# Minibinder variants against a DUF4442 domain-containing protein

The target is a DUF4442 domain-containing protein from unclassified Flavobacteriales.

Target sequence: MLRRKTLQFVLNIFPPLFFNRIILKKVSKDYTYMRVKIRRSILNINFHKTIFGGSIFSAFDPYYPTMYYNIFYLKKRKLEIWVKSVKIKFKKPATTHLTLEFKINKEDIISAEQELNQKGKFEIWHSAQAINSSGIVCAEAEILVFLRDNKIHIMNTNSSELEQ

Starting binder sequence: SREELRRLIEQMLAAMRQFQEILRALAGEGPHFSPEIRQRLADLRQEMTRLFPQIVALFIEIENQ

Here is the predicted structure of the unmutated complex.
Amino acid sequence: MLRRKTLQFVLNIFPPLFFNRIILKKVSKDYTYMRVKIRRSILNINFHKTIFGGSIFSAFDPYYPTMYYNIFYLKKRKLEIWVKSVKIKFKKPATTHLTLEFKINKEDIISAEQELNQKGKFEIWHSAQAINSSGIVCAEAEILVFLRDNKIHIMNTNSSELEQ
Amino acid sequence: SREELRRLIEQMLAAMRQFQEILRALAGEGPHFSPEIRQRLADLRQEMTRLFPQIVALFIEIENQ
């Protein structure tokens, strides 16, 4: 696992995010909060000089999974995590840079830990918004994050097969 | 190694700086999008894409030591 500041650096040099002008600005010590900026530049604007929808989507995609991975790694658990679904609404043209905040509360972490222990997997919908420099919501998303503890998942699958 | 990681990071940062310089020049001169500039941007993108997995692998290797 990478240290928090090394992780922030790595995500900021990751080419798919870099070329979409997506910058991870802040990561909390417990990984329950991340702040992200999408710069507006010639690389990521459409014909009307607003930020590409694809760049905005790319900013919604990686951060909740990354947060969960590191939250549980601090708890000595290595999980398999991915985004199963994203629902996006593009509400206003993005004529300035955008800021996104990603937050995971303690109740969600407790629920995840309980379900992982019992079933070896957990799913949760999280939301996020892309907000312009004037405080206007330009896009919003619901992100379905899937967590799996492969040790428990494999055991449960094998037990189910044996019972049939 | 730590020395190899430093060298790769310096290459990555240099590529990023060159990329930013081109972006700044394009904004100041309007839409001058010559084939040479397009090729230079593509080359920088390809270089960063090649360097990234090597940098990550070395970070992980060093963390596990």

All structures and binding outcomes described here are predicted by computation, and none is measured experimentally.

## Step 1: F52L and E63D

Both swaps shorten side chains on binder helix 2, where F52 lies against target V10, I13, F14 and P15, and E63 grazes target M1 and R3. Predicted binding is greatly reduced, and the starting design remains the running best. The variant has no reliable placement on the target. Leucine may be too small for this hydrophobic patch, although E63D could also be responsible.

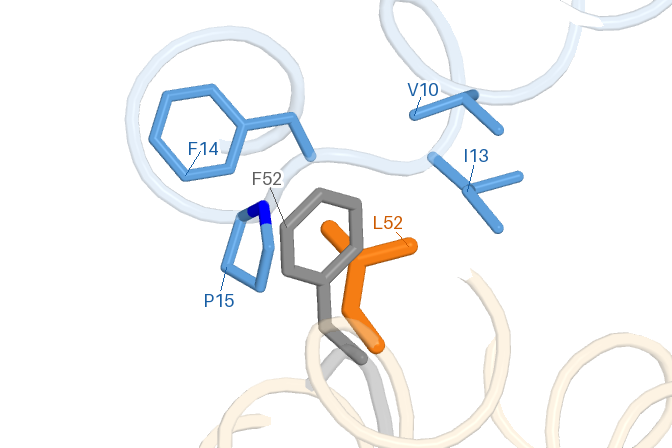
F52L is overlaid on the earlier pose, with the old side chain gray, the new one orange, and target V10, I13, F14 and P15 blue. In every panel, a dashed line is a polar contact in that particular model; only those that persist from model to model count as bonds in the text.

## Step 2: M16L and F59H

Binder M16, on helix 1, contacts target I13 and F18, while F59, on helix 2, covers target T6, F9 and V10. The pair comes out far behind in the prediction and is dropped. No dependable complex emerges. Polar histidine may suit the largely nonpolar surface poorly, and branched leucine may fit less well than flexible methionine.

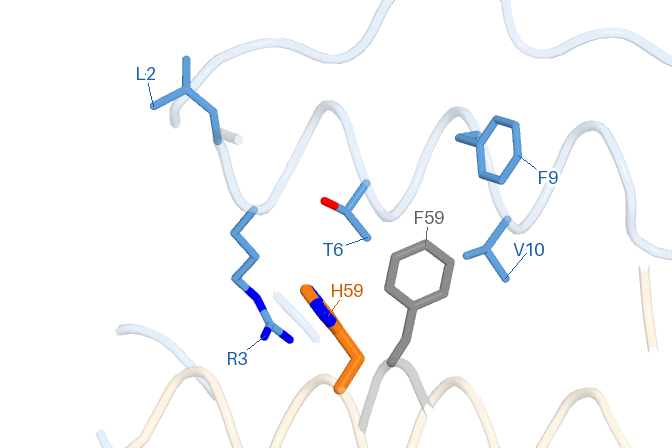
Binder F59H is shown with target L2, R3, T6, F9 and V10.

## Step 3: R45M

R45, on binder helix 2, rests against target F19. With methionine there, predicted binding is reduced, so arginine stays. M45 still touches target F19, and binder Q20 gains contact with target F18, so the contacts do not explain the decline.

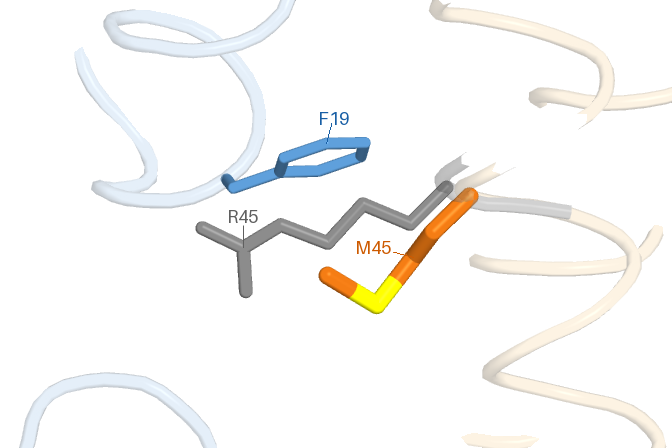
Binder R45M is shown beside target F19.

## Step 4: F19T and Q20L

On helix 1, binder F19 touches target F18, F19 and L43, whereas its neighbor Q20 makes no consistent contact. This variant comes out ahead in the prediction and becomes the running best.

Binder T19 touches only target F19, and L20 takes over contact with target F18, F19 and L43. Binder M12 trades target I13 for P15, binder R45 loses target F19, and binder R24 approaches the like-charged target R21. Position 20 may be a better place than 19 from which to present hydrophobic bulk to this patch, but neither swap is tested alone.

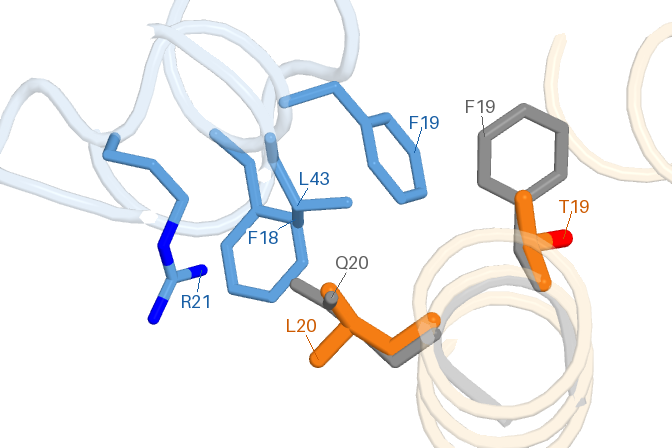
F19T and Q20L are shown with target F18, F19, R21 and L43, with the old binder overlaid on the new pose.

## Step 5: M12N and I60W

Binder M12, on helix 1, now contacts target P15, and I60, late in helix 2, contacts target L2. Predicted binding is improved, and both swaps are carried forward.

The binder shifts on the target, with N12 meeting target I13 and W60 spanning target M1 and L2. Binder T19 gains target F18, and binder L26 and F33 replace A27 against target I42. The gain could reflect the broad tryptophan ring, the smaller residue at 12 or the overall repositioning.

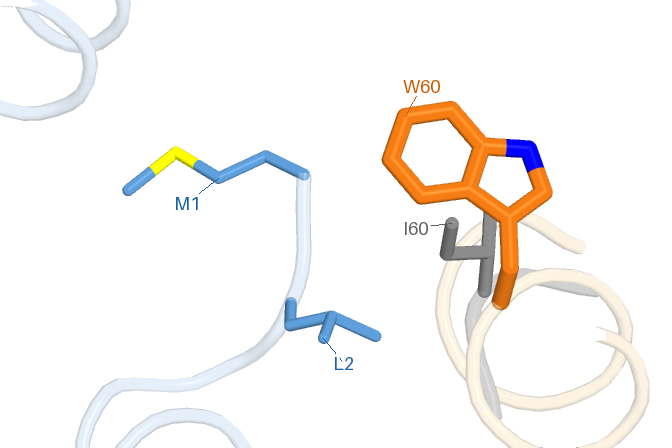
Binder I60W is shown with target M1 and L2.

## Step 6: R45Y and E63H

On binder helix 2, R45 again leans on target F19, while E63 hydrogen-bonds to target T6 and the backbone of target R3. The prediction puts this variant far behind the running best, and it is set aside. Its binding geometry is uncertain. Histidine may fail to reproduce the hydrogen bonds of the carboxylate, and a rigid tyrosine ring may fit poorly at 45.

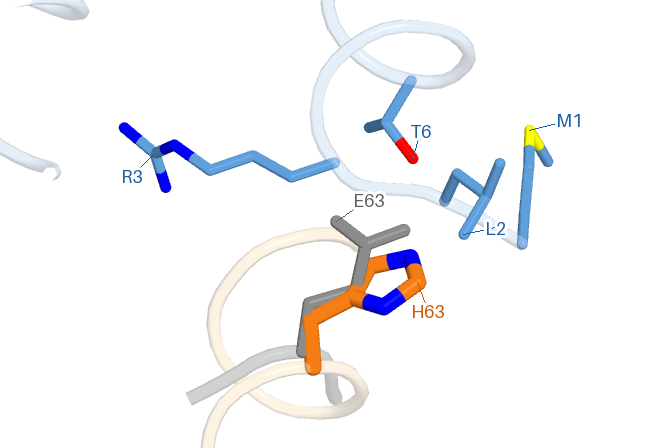
Binder E63H is shown with target M1, L2, R3 and T6.

## Step 7: T19W and N64I

Binder T19 sits against target F18 and F19, and N64, near the end of helix 2, hydrogen-bonds to the backbone of target M1. Predicted binding is reduced, and neither swap is kept.

W19 adds target L43 to its contacts, but I64 only brushes target M1, and its side chain cannot hydrogen-bond. Binder N12 and F33 also lose target I13 and I42, respectively. These losses plausibly outweigh the extra aromatic packing.

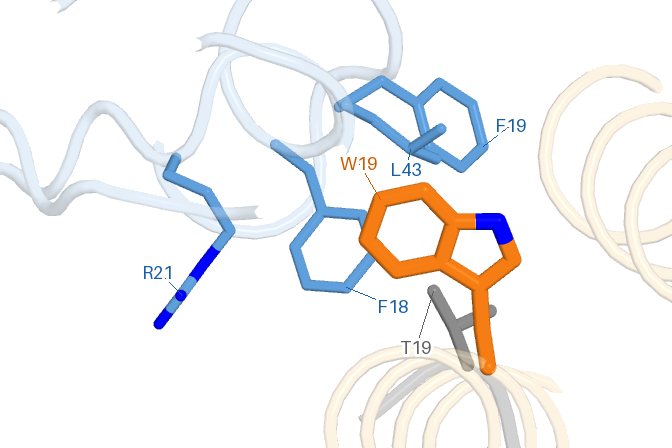
Binder T19W is shown with target F18, F19, R21 and L43.

## Step 8: N12D and E63P

Binder N12 touches target I13, and binder E63 forms hydrogen bonds with target R3 and T6. A large reduction in predicted binding follows, leaving the running best as it is. No trustworthy pose is obtained. Proline removes the carboxylate and probably distorts the helix end, while aspartate may pay a penalty for placing charge beside a nonpolar side chain.

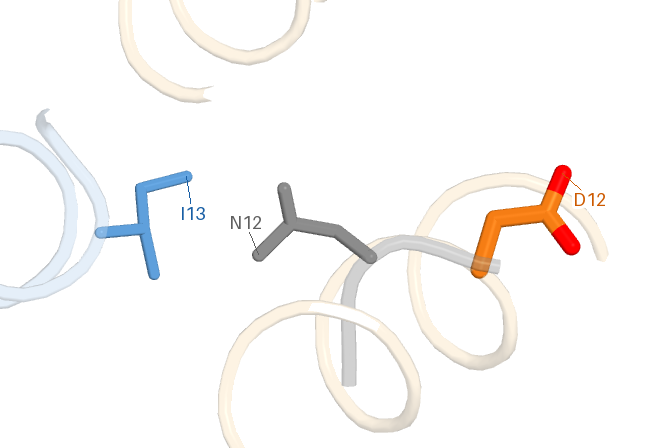
Binder N12D is overlaid on the earlier pose beside target I13.

## Step 9: L26H

L26, late in binder helix 1, contacts target I42. Predicted binding is essentially unchanged, and leucine is retained. H26 only skims target I42, but binder L23 now reaches that residue, which may compensate.

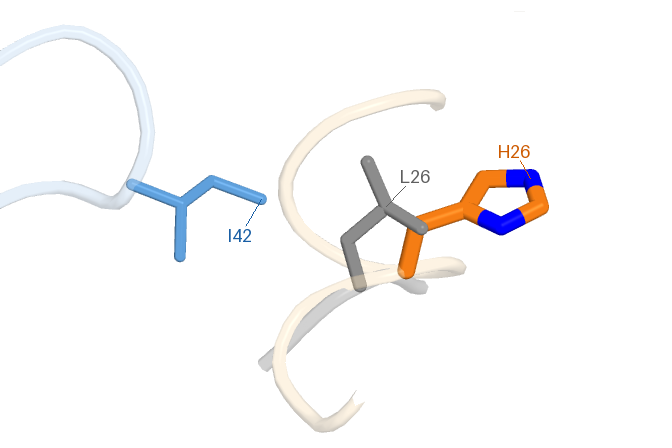
Binder L26H is shown beside target I42.

## Step 10: G30W and R45F

G30, in the loop between the binder helices, lightly touches target I42 and K49, and binder R45 contacts target F19. Together the swaps come out far behind in the prediction and are discarded. The variant cannot be placed with confidence. The loop may need the backbone freedom of glycine, or an aromatic ring at 45 may be unfavorable, a possibility shared with step 6.

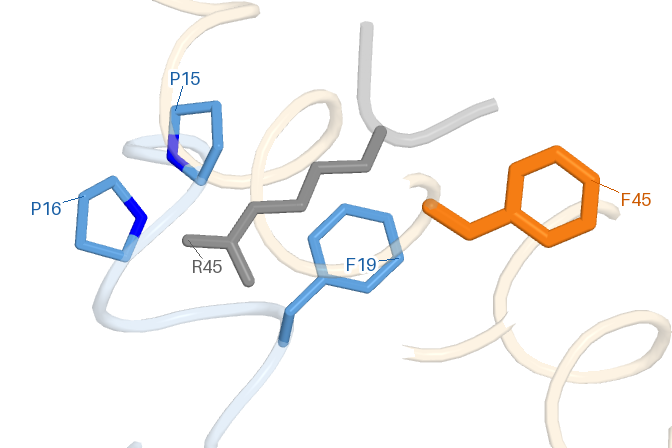
Binder R45F is overlaid on the earlier pose with target P15, P16 and F19.

## Step 11: I9N and H32M

Binder I9, on helix 1, lies against target F9, and the binder's loop residue H32 against target F47. Predicted binding is sharply reduced, so both original residues stay. Without a reliable pose, new contacts cannot be assigned. Asparagine probably makes a poor partner for target F9, and methionine lacks the flat ring that may suit target F47.

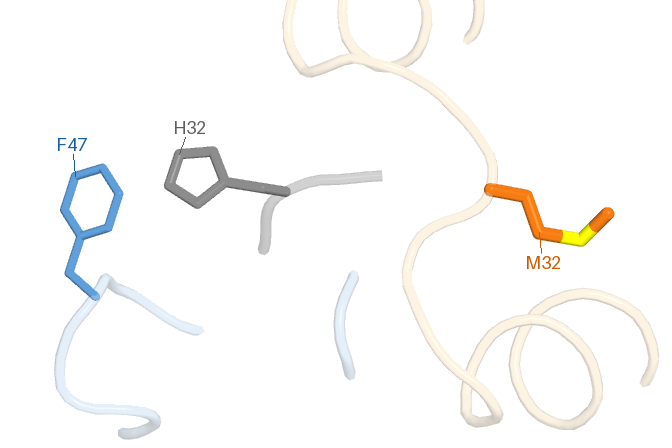
Binder H32M is overlaid on the earlier pose beside target F47.

## Step 12: L41F and F59V

On binder helix 2, L41 just reaches target F19 and L43, while F59 covers target T6, F9 and V10. The variant comes out about level in the prediction and is not adopted.

F41 settles against target I42 and L43, whereas V59 makes only glancing contact with target L2 and T6, and binder V56 loses target V10. Added packing at one end of the helix may offset lost packing at the other, so F59V alone is not necessarily harmless.

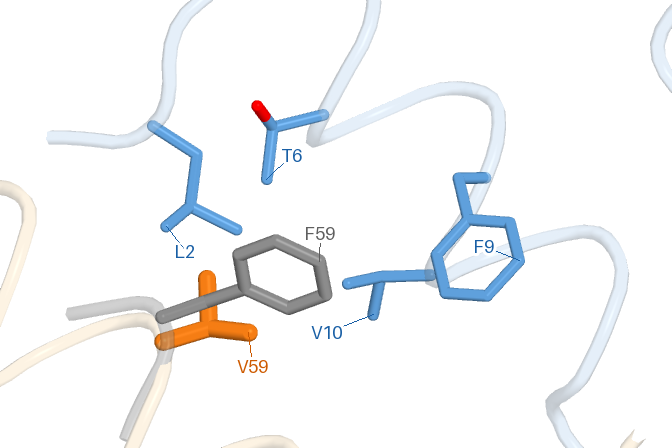
Binder F59V is shown with target L2, T6, F9 and V10.

## Step 13: F59R

This swap puts arginine in place of the binder ring that covers target T6, F9 and V10. Predicted binding is greatly reduced, and F59 stays. No well-defined complex is found. Here the effect belongs to position 59 alone, and the likely cause is a charged group against a mostly nonpolar surface. That reading also fits the earlier histidine and valine variants.

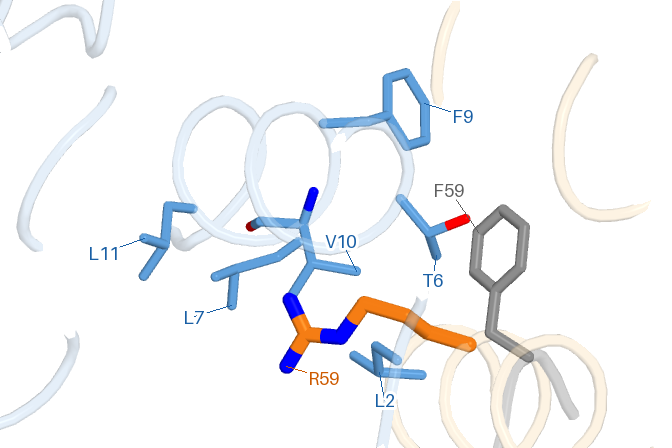
Binder F59R is overlaid on the earlier pose with target L2, T6, L7, F9, V10 and L11.

## Step 14: L23E

L23, on binder helix 1, rests on target L43. Glutamate comes out ahead in the prediction, giving a new running best.

E23 forms a salt bridge with target R21, hydrogen-bonds to target S41 and lies along target S41 and I42. Binder L41 now makes firmer contact with target L43. The carboxylate probably helps by engaging polar partners at the rim of the hydrophobic patch, which leucine cannot do, while target L43 stays covered.

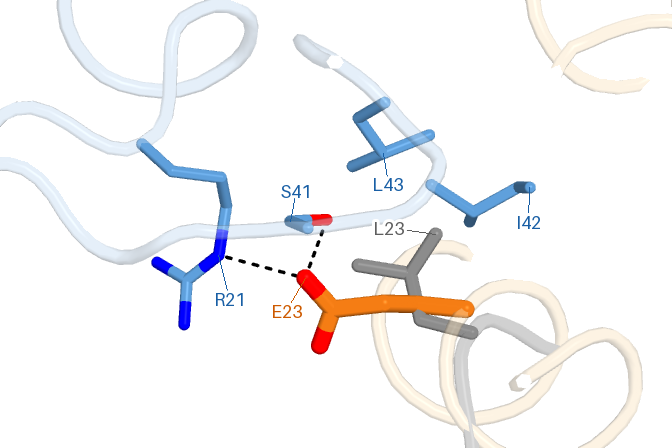
Binder L23E is shown with target R21, S41, I42 and L43.

## Step 15: E23P and L41P

Binder E23 engages target R21, S41 and I42 from helix 1, and binder L41 touches target L43 from helix 2. In the prediction the pair falls far behind, and it is not carried forward. The pose is unresolved. Proline lacks the backbone NH needed for helical hydrogen bonding, so both helices may be disrupted, on top of the removal of the salt bridge.

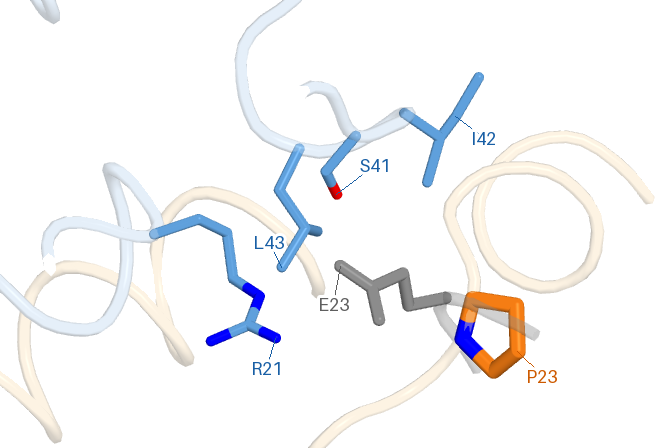
Binder E23P is overlaid on the earlier pose with target R21, S41, I42 and L43.

## Step 16: F52W and W60I

On binder helix 2, F52 contacts target V10, I13, F14 and P15, and W60 contacts target M1 and L2. Predicted binding is about the same, so the running best stands.

W52 keeps target I13, F14 and P15 and hydrogen-bonds to the backbone of target V10. I60, the starting residue restored, touches only target L2. The new bond may balance the lost contact, or both swaps may matter little.

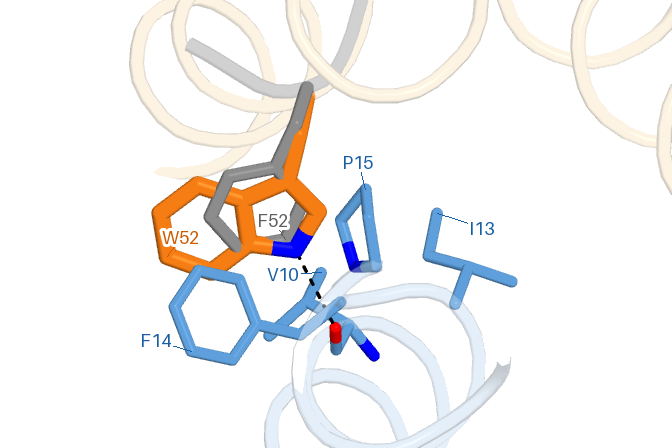
Binder F52W is shown with target V10, I13, F14 and P15.

## The design with M12N, F19T, Q20L, L23E and I60W

The best design overall is that of step 14, which comes out far ahead of the start in the prediction and has a confidently modelled interface.

Final binder sequence: SREELRRLIEQNLAAMRQTLEIERALAGEGPHFSPEIRQRLADLRQEMTRLFPQIVALFWEIENQ

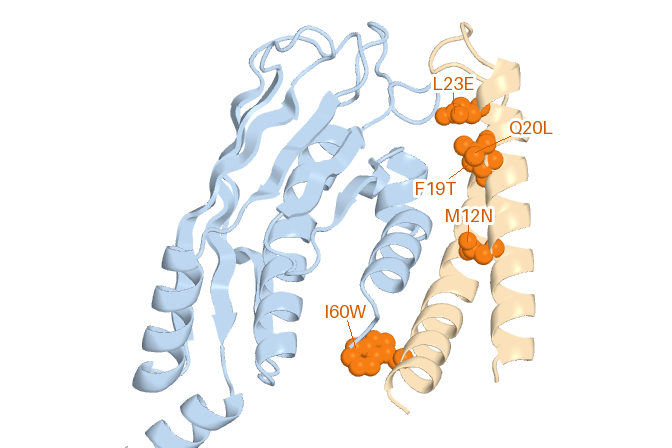
The whole final complex is shown with the target pale blue, the binder pale orange and the side chains that differ from the start as orange spheres.

The predictions favor a hydrophobic binder face with polar contacts at its edges. Binder I9, L13, M16, F52, I55, V56 and F59 cover the nonpolar stretch from target F9 to F18, with an aromatic ring apparently preferred at 52 and a nonpolar side chain at 59. Near target F18 and F19, the favored arrangement pairs a small threonine at binder position 19 with leucine at 20 and keeps arginine at 45. Binder N12 and W60 are favored as a pair, and position 26 tolerates histidine.

At the edges, the predictions favor glutamate at binder position 23, facing target R21 and S41. They also support keeping binder E63 and N64 to hydrogen-bond with target M1, R3 and T6, although that evidence comes only from paired swaps. The clearest swaps to avoid are F59R and R45M, each tested alone. Paired swaps further argue against prolines in the helices, aromatic rings at 45, a polar residue at 9, and replacing the binder's loop residues G30 and H32.